Side-Chain Swaps in a Minibinder Against Histidinol-Phosphatase

The target was histidinol-phosphatase from Eubacteriales.

Target sequence: MIANYHTHTWRCMHASGTEREYVEKAIEGGLKILGFSDHTPMPYSGGYVSNVKMRPDQLEDYVDTILKLKDEYKDDIEIHIGLEVEYYPKYFKALLKMTGQYPIEYFLLAQHYLGNEVNDFYCGAPTDSQERLARYCGQSKEALETGCFTYFAHPDLINFTGDRAVYGRWMRQLCHCANDLDIPLEINFLGIGDKRNYPNPEFWSIAGEVGNKVIFGSDAHLPDRVWNPQALSFAEELVNKYHLKLVDRACLRAPKEPQTCD

Starting binder sequence: GRGTLRRRLRALFHARQRRRRVAGSREAAQRLQRDSRAALQQILAESPPEEIERLLGNSSNEDAYEDDEDIAAVNMAYPLLQPSPP

Here is the predicted structure of the unmutated complex.
Amino acid sequence: MIANYHTHTWRCMHASGTEREYVEKAIEGGLKILGFSDHTPMPYSGGYVSNVKMRPDQLEDYVDTILKLKDEYKDDIEIHIGLEVEYYPKYFKALLKMTGQYPIEYFLLAQHYLGNEVNDFYCGAPTDSQERLARYCGQSKEALETGCFTYFAHPDLINFTGDRAVYGRWMRQLCHCANDLDIPLEINFLGIGDKRNYPNPEFWSIAGEVGNKVIFGSDAHLPDRVWNPQALSFAEELVNKYHLKLVDRACLRAPKEPQTCD
Amino acid sequence: GRGTLRRRLRALFHARQRRRRVAGSREAAQRLQRDSRAALQQILAESPPEEIERLLGNSSNEDAYEDDEDIAAVNMAYPLLQPSPP
Repeated sequence: MIANYHTHTWRCMHASGTEREYVEKAIEGGLKILGFSDHTPMPYSGGYVSNVKMRPDQLEDYVDTILKLKDEYKDDIEIHIGLEVEYYPKYFKALLKMTGQYPIEYFLLAQHYLGNEVNDFYCGAPTDSQERLARYCGQSKEALETGCFTYFAHPDLINFTGDRAVYGRWMRQLCHCANDLDIPLEINFLGIGDKRNYPNPEFWSIAGEVGNKVIFGSDAHLPDRVWNPQALSFAEELVNKYHLKLVDRACLRAPKEPQTCD
Repeated sequence: GRGTLRRRLRALFHARQRRRRVAGSREAAQRLQRDSRAALQQILAESPPEEIERLLGNSSNEDAYEDDEDIAAVNMAYPLLQPSPP
């Protein structure tokens, strides 16, 4: 593992550590490329403040801090500025306008909630609803088709407990969509370390059959997790078991207004 | 309304909204997260297991939620129950 594009900071409230602490741990672990992808601020109305994402007023300092580190550490490690982004169709155009004011190099797609985090379904909670599975896959496909996302973080996050043939049918269509667009799928190290419902063996068996590109992401919420050799060993076993097409770095796609993707 | 768990989750949600709006420093953010986890743990320890299962354990039963604030409070709780939210 030479590149890690999925890291957080204290700014999202549920992670700890400064950007500098993450950079120094990445260098110590021998990474050559580090991307920051904290939870994007959202242009919500009505005074709602996200429980898990940066506030809009933190975005400038996030970018400025990383730009300074990118220059300071230019001889030690390649640093990229990104965001972890939930695709909410209602907010996506306004999100692109807000983030487009800054030199954001990439978005990682991550569907933690349907509709939005304020009043819609958390995808990590157990569900046997075929309608919710269909919504997850449909919104994810729409997001991938925008061309704004560099890769799909923890695509297997949805905790579907219903019929496995239904799961397989929907997730195969999702894998085909990502593969046709040449968008990698992330094996998520946080899910390994925390023993979550992901990485999901059924999903990765399907991704292996479809022939998707696969990338590793730490999803580090602590600086000590940015280089995680135990999770790496487990993730490499998944690659071998399902004959996954592992890539060692991402092809960054600058997020832009979807004038040609709309 | 529904039991003590529902009311306490909503109260915690509103308290977090107020503190989140004004928390500007790294230390303030860390303190809010720690306090919120401790408060949620106390709420769950004092709540009937069947009420916990109804609100937090069964995502297919939308009848457990009376309004959008119930959903928002539950969405606040899920990440706090995990060691490292996604």

All structures and binding outcomes described here were predicted by computer, and none was measured.

The first trial made the swap S59N in a binder loop, and the predicted outcome for binding was essentially no change. S59 had hydrogen-bonded through its backbone to the target's R132, whereas N59 found no lasting partner. The binder's Y65 meanwhile settled against the target's F121, perhaps offsetting the loss. The starting design remained the incumbent, the best design so far.

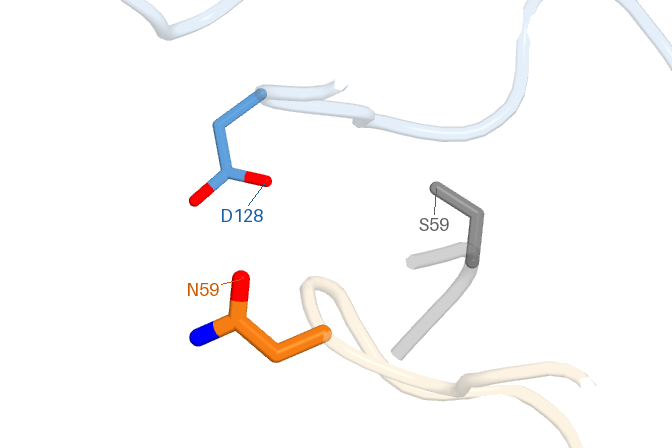
S59N near the target's D128, with the old binder laid onto the new pose; in the close-ups, old side chains are gray, new ones orange and target residues blue. These views use one predicted model apiece and draw its polar contacts as dashes; the text goes by what most predictions agree on, which may be fewer bonds.

The second trial assessed N75K, in the binder's fourth helix, and the variant was predicted to bind far less strongly than the incumbent. N75 had rested against the target's Y113 and hydrogen-bonded to the backbone of its E117 and D120. With lysine, no reliable bound structure emerged. A short amide can both donate and accept hydrogen bonds, and a long, charged side chain probably could not reproduce that fit.

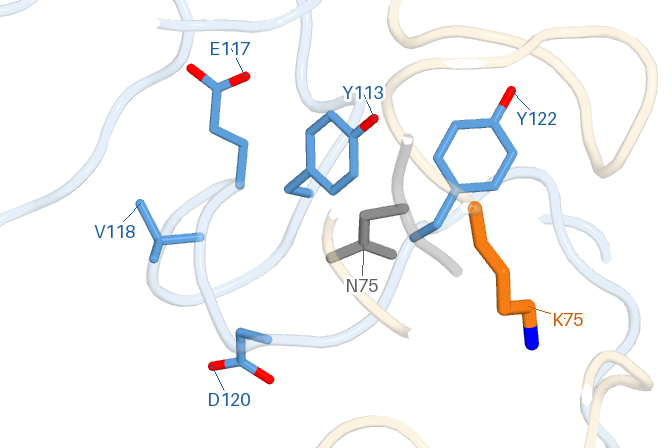
N75K laid onto the earlier design's pose, with the target's Y113, E117, D120 and Y122.

The third trial's mutant, Q82F, was classed as neutral for predicted affinity. Q82, in the binder's tail, had hydrogen-bonded to the target's Y122 and R196 and lain against the latter. F82 held no consistent contact, although the binder's R16 gained a hydrogen bond to the target's N51. The glutamine's bonds appeared dispensable, but the swap offered no advantage and was not kept.

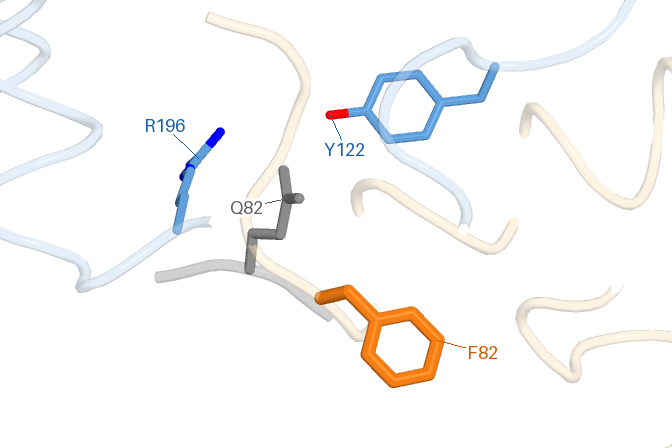
Q82F with the target's Y122 and R196.

In the fourth trial, with L32I, S59N and S84I, the predicted strength of binding persisted. I32, in the second helix, touched the target's M13 as leucine had. N59 this time hydrogen-bonded along the target's loop from P126 to D128. I84 kept serine's contact with the target's L190 and backbone bond to R196, and also reached H221. The loss of the salt bridge between the binder's E62 and the target's R132 may have balanced these gains. The incumbent stood.

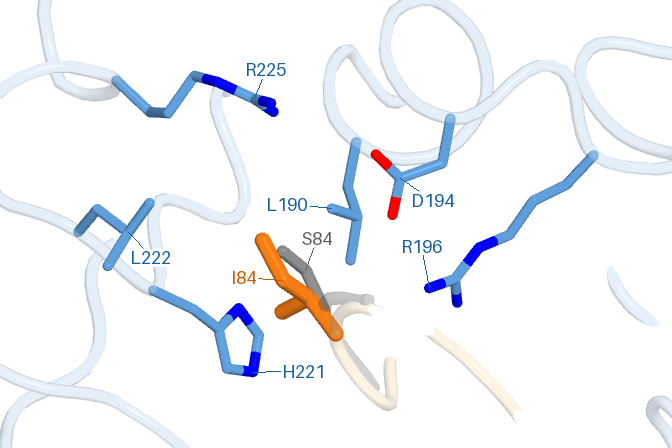
S84I among the target's L190, D194, R196 and H221.

The fifth trial changed the first helix by R20H, and the predicted outcome was a decline. Histidine preserved arginine's contacts with the target's M13 and V49 and its hydrogen bond to the backbone of S50, but the bonds to K53 and R55 disappeared. So did the bond from the binder's Q82 to the target's Y122. Arginine's length and multiple donor groups probably let it span a loop that histidine could only partly reach.

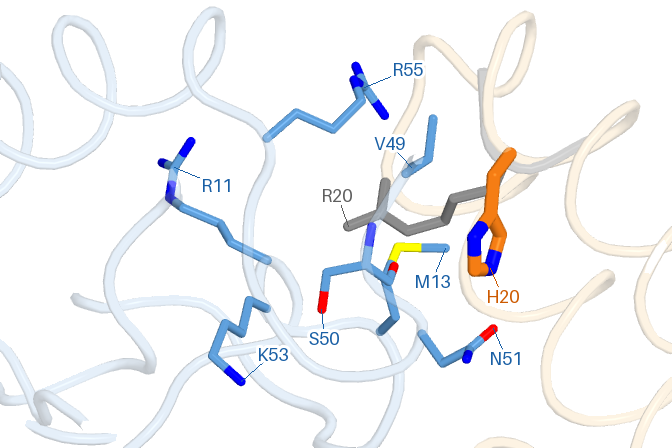
R20H with the target's M13, V49, S50, K53 and R55.

The Q33R variant of the sixth trial was expected to bind less strongly than the incumbent. Both side chains lay against the target's H14 from the second helix, so the local contacts did not explain the result. The losses came in the binder's tail, where Q82, S84 and P86 gave up links to the target's Y122, L190 and H39, respectively. The larger, charged residue may have disturbed the tail indirectly.

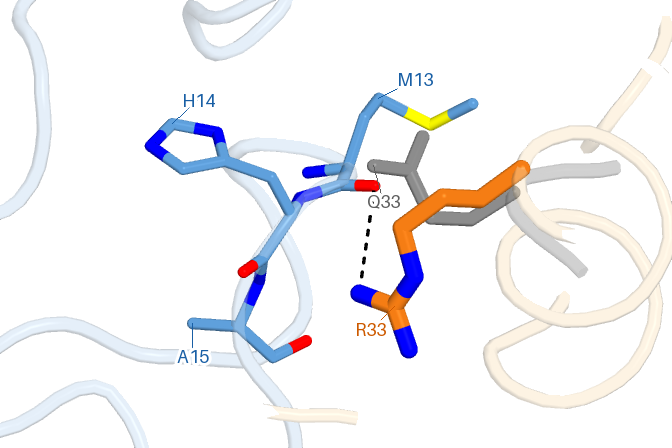
Q33R beside the target's M13, H14 and A15.

The seventh trial's mutant combined R16Y, Q17M and E62M and was classed as sharply reducing predicted affinity. In the first helix, R16 and Q17 had hydrogen-bonded to the backbone of the target's N51 and V49, respectively, with Q17 also lying against Y48 and V49. The loop residue E62 had paired with the target's R132. Methionine could replace neither an amide's hydrogen bond nor a salt bridge, but the variant gave no trustworthy bound structure, and no single swap could be blamed.

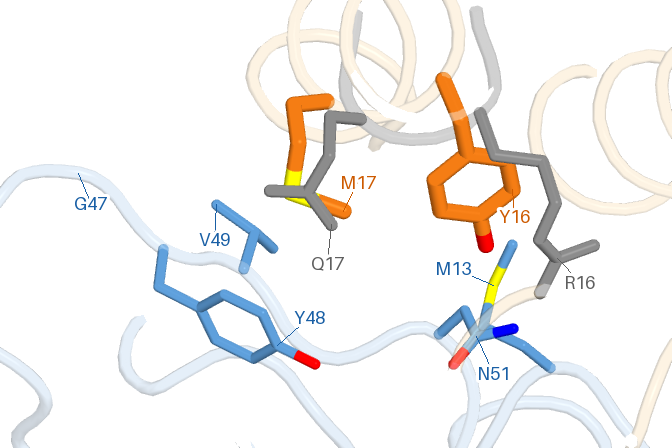
Q17M and R16Y with the target's M13, Y48, V49 and N51.

With Y78H, S84A and P85F in the eighth trial, computed binding strength held level. H78, in the fourth helix, kept tyrosine's contact with the target's Y122 but lost A125. A84 retained the backbone bond to the target's R196, which needed no serine hydroxyl. F85 spread beyond proline's contact with the target's H14 to V52, H112, Y113 and Y122. There was evidently room for an aromatic ring, yet the set brought no net benefit and was dropped.

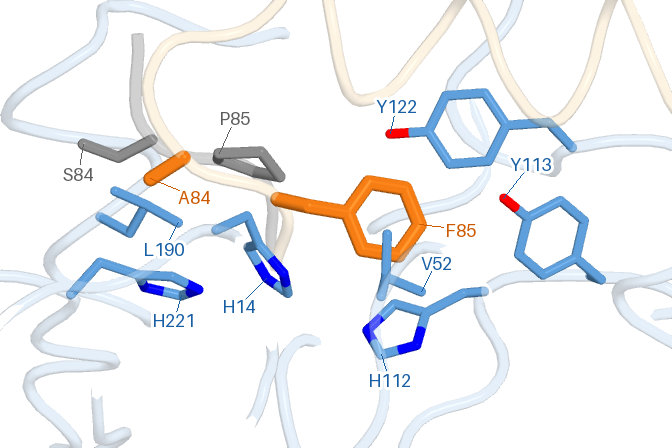
P85F and S84A with the target's H14, V52, H112, Y122, L190 and H221.

The ninth trial introduced F13I, E62Y and M76S, and the result was a decline in predicted binding. F13, in the first helix, had lain against the target's Y48, and M76, in the fourth, against its N51. Their smaller replacements only grazed N51. Y62 exchanged the salt bridge to the target's R132 for contacts with F121 and A125 and a bond to the backbone of Y122. These gains plausibly failed to repay the losses, though the swaps were not tested separately.

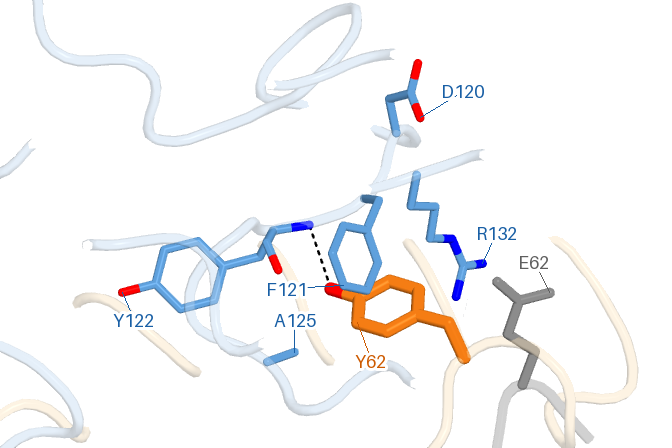
E62Y with the target's F121, Y122, A125 and R132, the old binder laid onto the new pose.

The tenth trial assessed P86R, which was predicted to bind about as strongly as the incumbent. The terminal proline had nestled against the target's H112 and L157, with a backbone bond to H39. Arginine instead lay near the target's R225, another positive charge, and the binder's S84 lost its contacts while P83 gained one with the target's D194. That so much rearrangement mattered so little suggested that the tip of the tail contributed modestly. The swap was not retained.

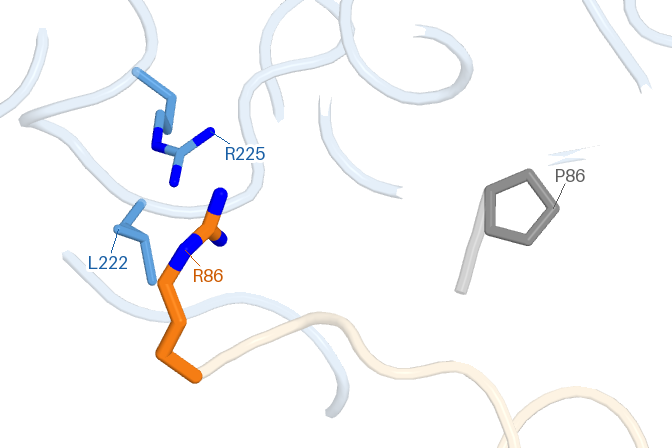
P86R near the target's L222 and R225, with the old binder laid onto the new pose.

The eleventh trial's mutant, carrying R54A, I71G and S84D, was classed as lowering predicted affinity. Position 54, in the third helix, had no regular target contact before or after. I71, in the fourth helix, had covered the target's N119 and D120, whereas glycine, with no side chain and a poor tendency to form helices, scarcely reached the surface. D84 brought a negative charge close to the target's D194. Lost packing and repulsion were both plausible causes.

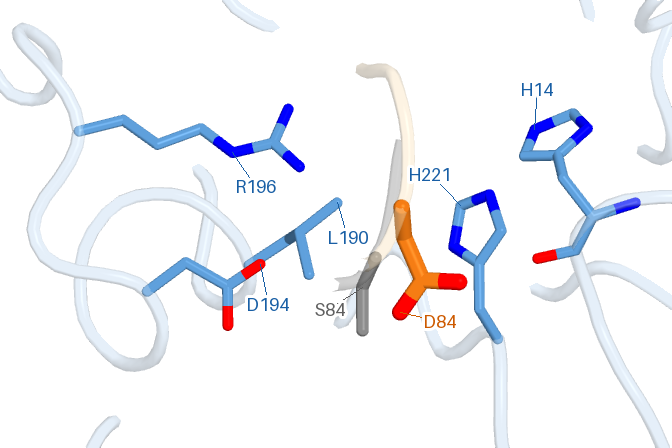
S84D with the target's L190, D194, R196 and H221.

For the twelfth trial's variant, with A29L, S59T and Q82L, predicted binding grew stronger. L29, in the second helix, extended alanine's contact with the target's M13 to W10. T59 kept the backbone bond to the target's R132, added a side-chain bond to it and touched F121, a pairing suited to threonine's hydroxyl and methyl groups. L82 gave up glutamine's hydrogen bonds but still lay against the target's R196. Added nonpolar contact may have helped, although no swap could be credited alone. All three were carried forward in the new incumbent.

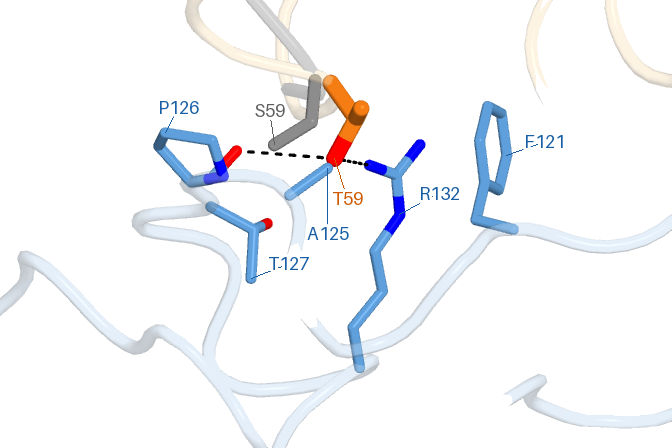
S59T with the target's F121, P126, T127 and R132.

The thirteenth trial applied R26M, N75F and P86R to that design, and the predicted outcome was a steep decline. No dependable bound structure was found. R26, in the second helix, had lain against the target's W10, G17 and T18 and formed a salt bridge with E21, which methionine could not do. Phenylalanine could not supply N75's hydrogen bonds to the target backbone. P86, here backbone-bonded to the target's S16, had been replaceable earlier, so suspicion fell on the other two swaps, particularly given the result with N75K.

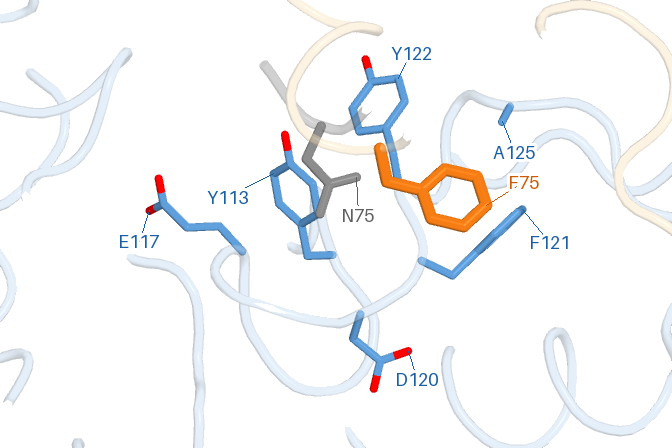
N75F with the target's Y113, E117, D120, F121 and Y122.

The fourteenth trial assessed R16V, and the variant was predicted to bind more strongly than the incumbent. Arginine's hydrogen bond to the backbone of the target's N51 vanished, and valine only brushed that residue. Elsewhere the binder's R20 regained a bond to the backbone of the target's S50 while leaving M13, which the binder's L32 now touched. The contacts did not clearly explain the gain, though removing a long, charged side chain may have let its neighbours settle. This variant became the incumbent.

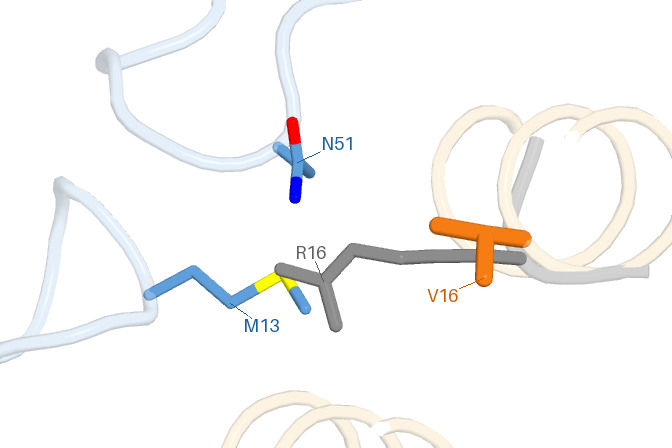
R16V with the target's M13 and N51.

The fifteenth trial's mutant, with G24N, N58D and P79L, was classed as enhancing predicted affinity. In a loop where glycine had made only glancing contact, N24 hydrogen-bonded to the target's R55. L79 added the target's Y122 to proline's contact with V52, and leucine generally suits a helix better. Nearby, the binder's N75 gained contacts with the target's F121 and Y122, and Y78 with P126. D58, replacing a loop residue that hardly met the target, lay near the like-charged target D128 and may simply have been tolerated. The three swaps entered the incumbent together.

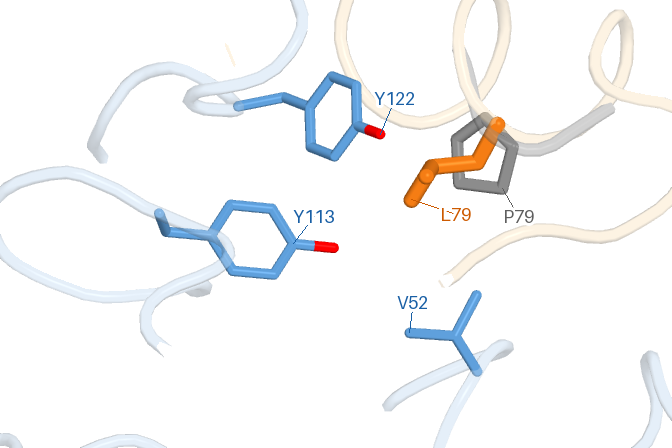
P79L with the target's V52, Y113 and Y122.

With L32M, I71F and L79F in the sixteenth trial, predicted binding strength shrank greatly. M32 touched the target's M13 as before. F71 added the target's N119 to isoleucine's contacts with D120 and F121, while F79 kept V52 but traded Y122 for H14. The binder's N75, between the two new rings, lost its packing against the target's F121 and Y122. The added bulk may have unseated the fourth helix, though neither ring was tested alone. The incumbent stood.

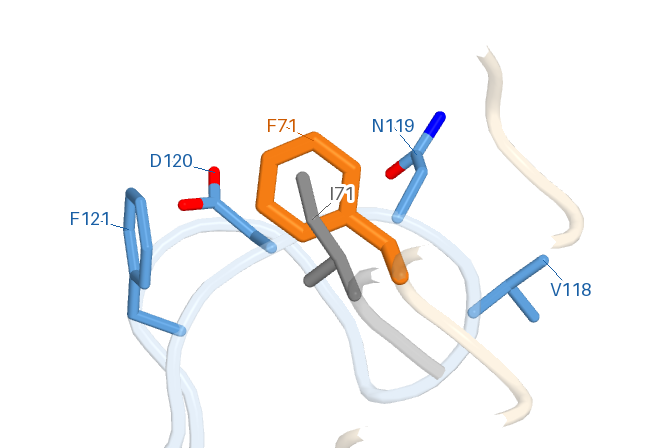
I71F with the target's V118, N119, D120 and F121.

The best design overall was therefore that of the fifteenth trial, carrying R16V, G24N, A29L, N58D, S59T, P79L and Q82L. It was predicted to bind far better than the starting design, with a confidently modelled interface.

Final binder sequence: GRGTLRRRLRALFHAVQRRRRVANSREALQRLQRDSRAALQQILAESPPEEIERLLGDTSNEDAYEDDEDIAAVNMAYLLLLPSPP

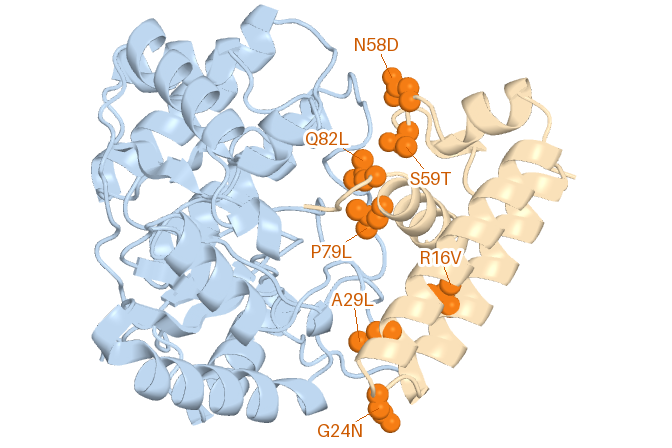
The whole final complex, with the target pale blue, the binder pale orange and the side chains that differ from the start as orange spheres.

Taken together, the predictions favored a binder that combined hydrogen bonds to the target's loop backbones with moderately sized nonpolar packing. The clearest preferences were for asparagine at binder position 75, against the target's Y113 and D120 to Y122, and arginine at 20, spanning the target's V49 to R55. Neutral glutamine was preferred to arginine at 33, and compact valine to arginine at 16. Evidence from combined swaps was less direct. It favored leucine at 29 for the target's W10 and M13, leucine at 79 for its V52 and Y122, and threonine at 59 for its F121 and R132. It also supported a hydrogen-bonding amide at 24 and retention of the binder's F13, Q17, R26, E62, I71 and M76, while the tail accepted varied side chains. The predictions argued against lysine at 75 or histidine at 20 and, more tentatively, against phenylalanine at 75, glycine at 71, paired aromatic rings at 71 and 79, or an acid at 84 beside the target's D194.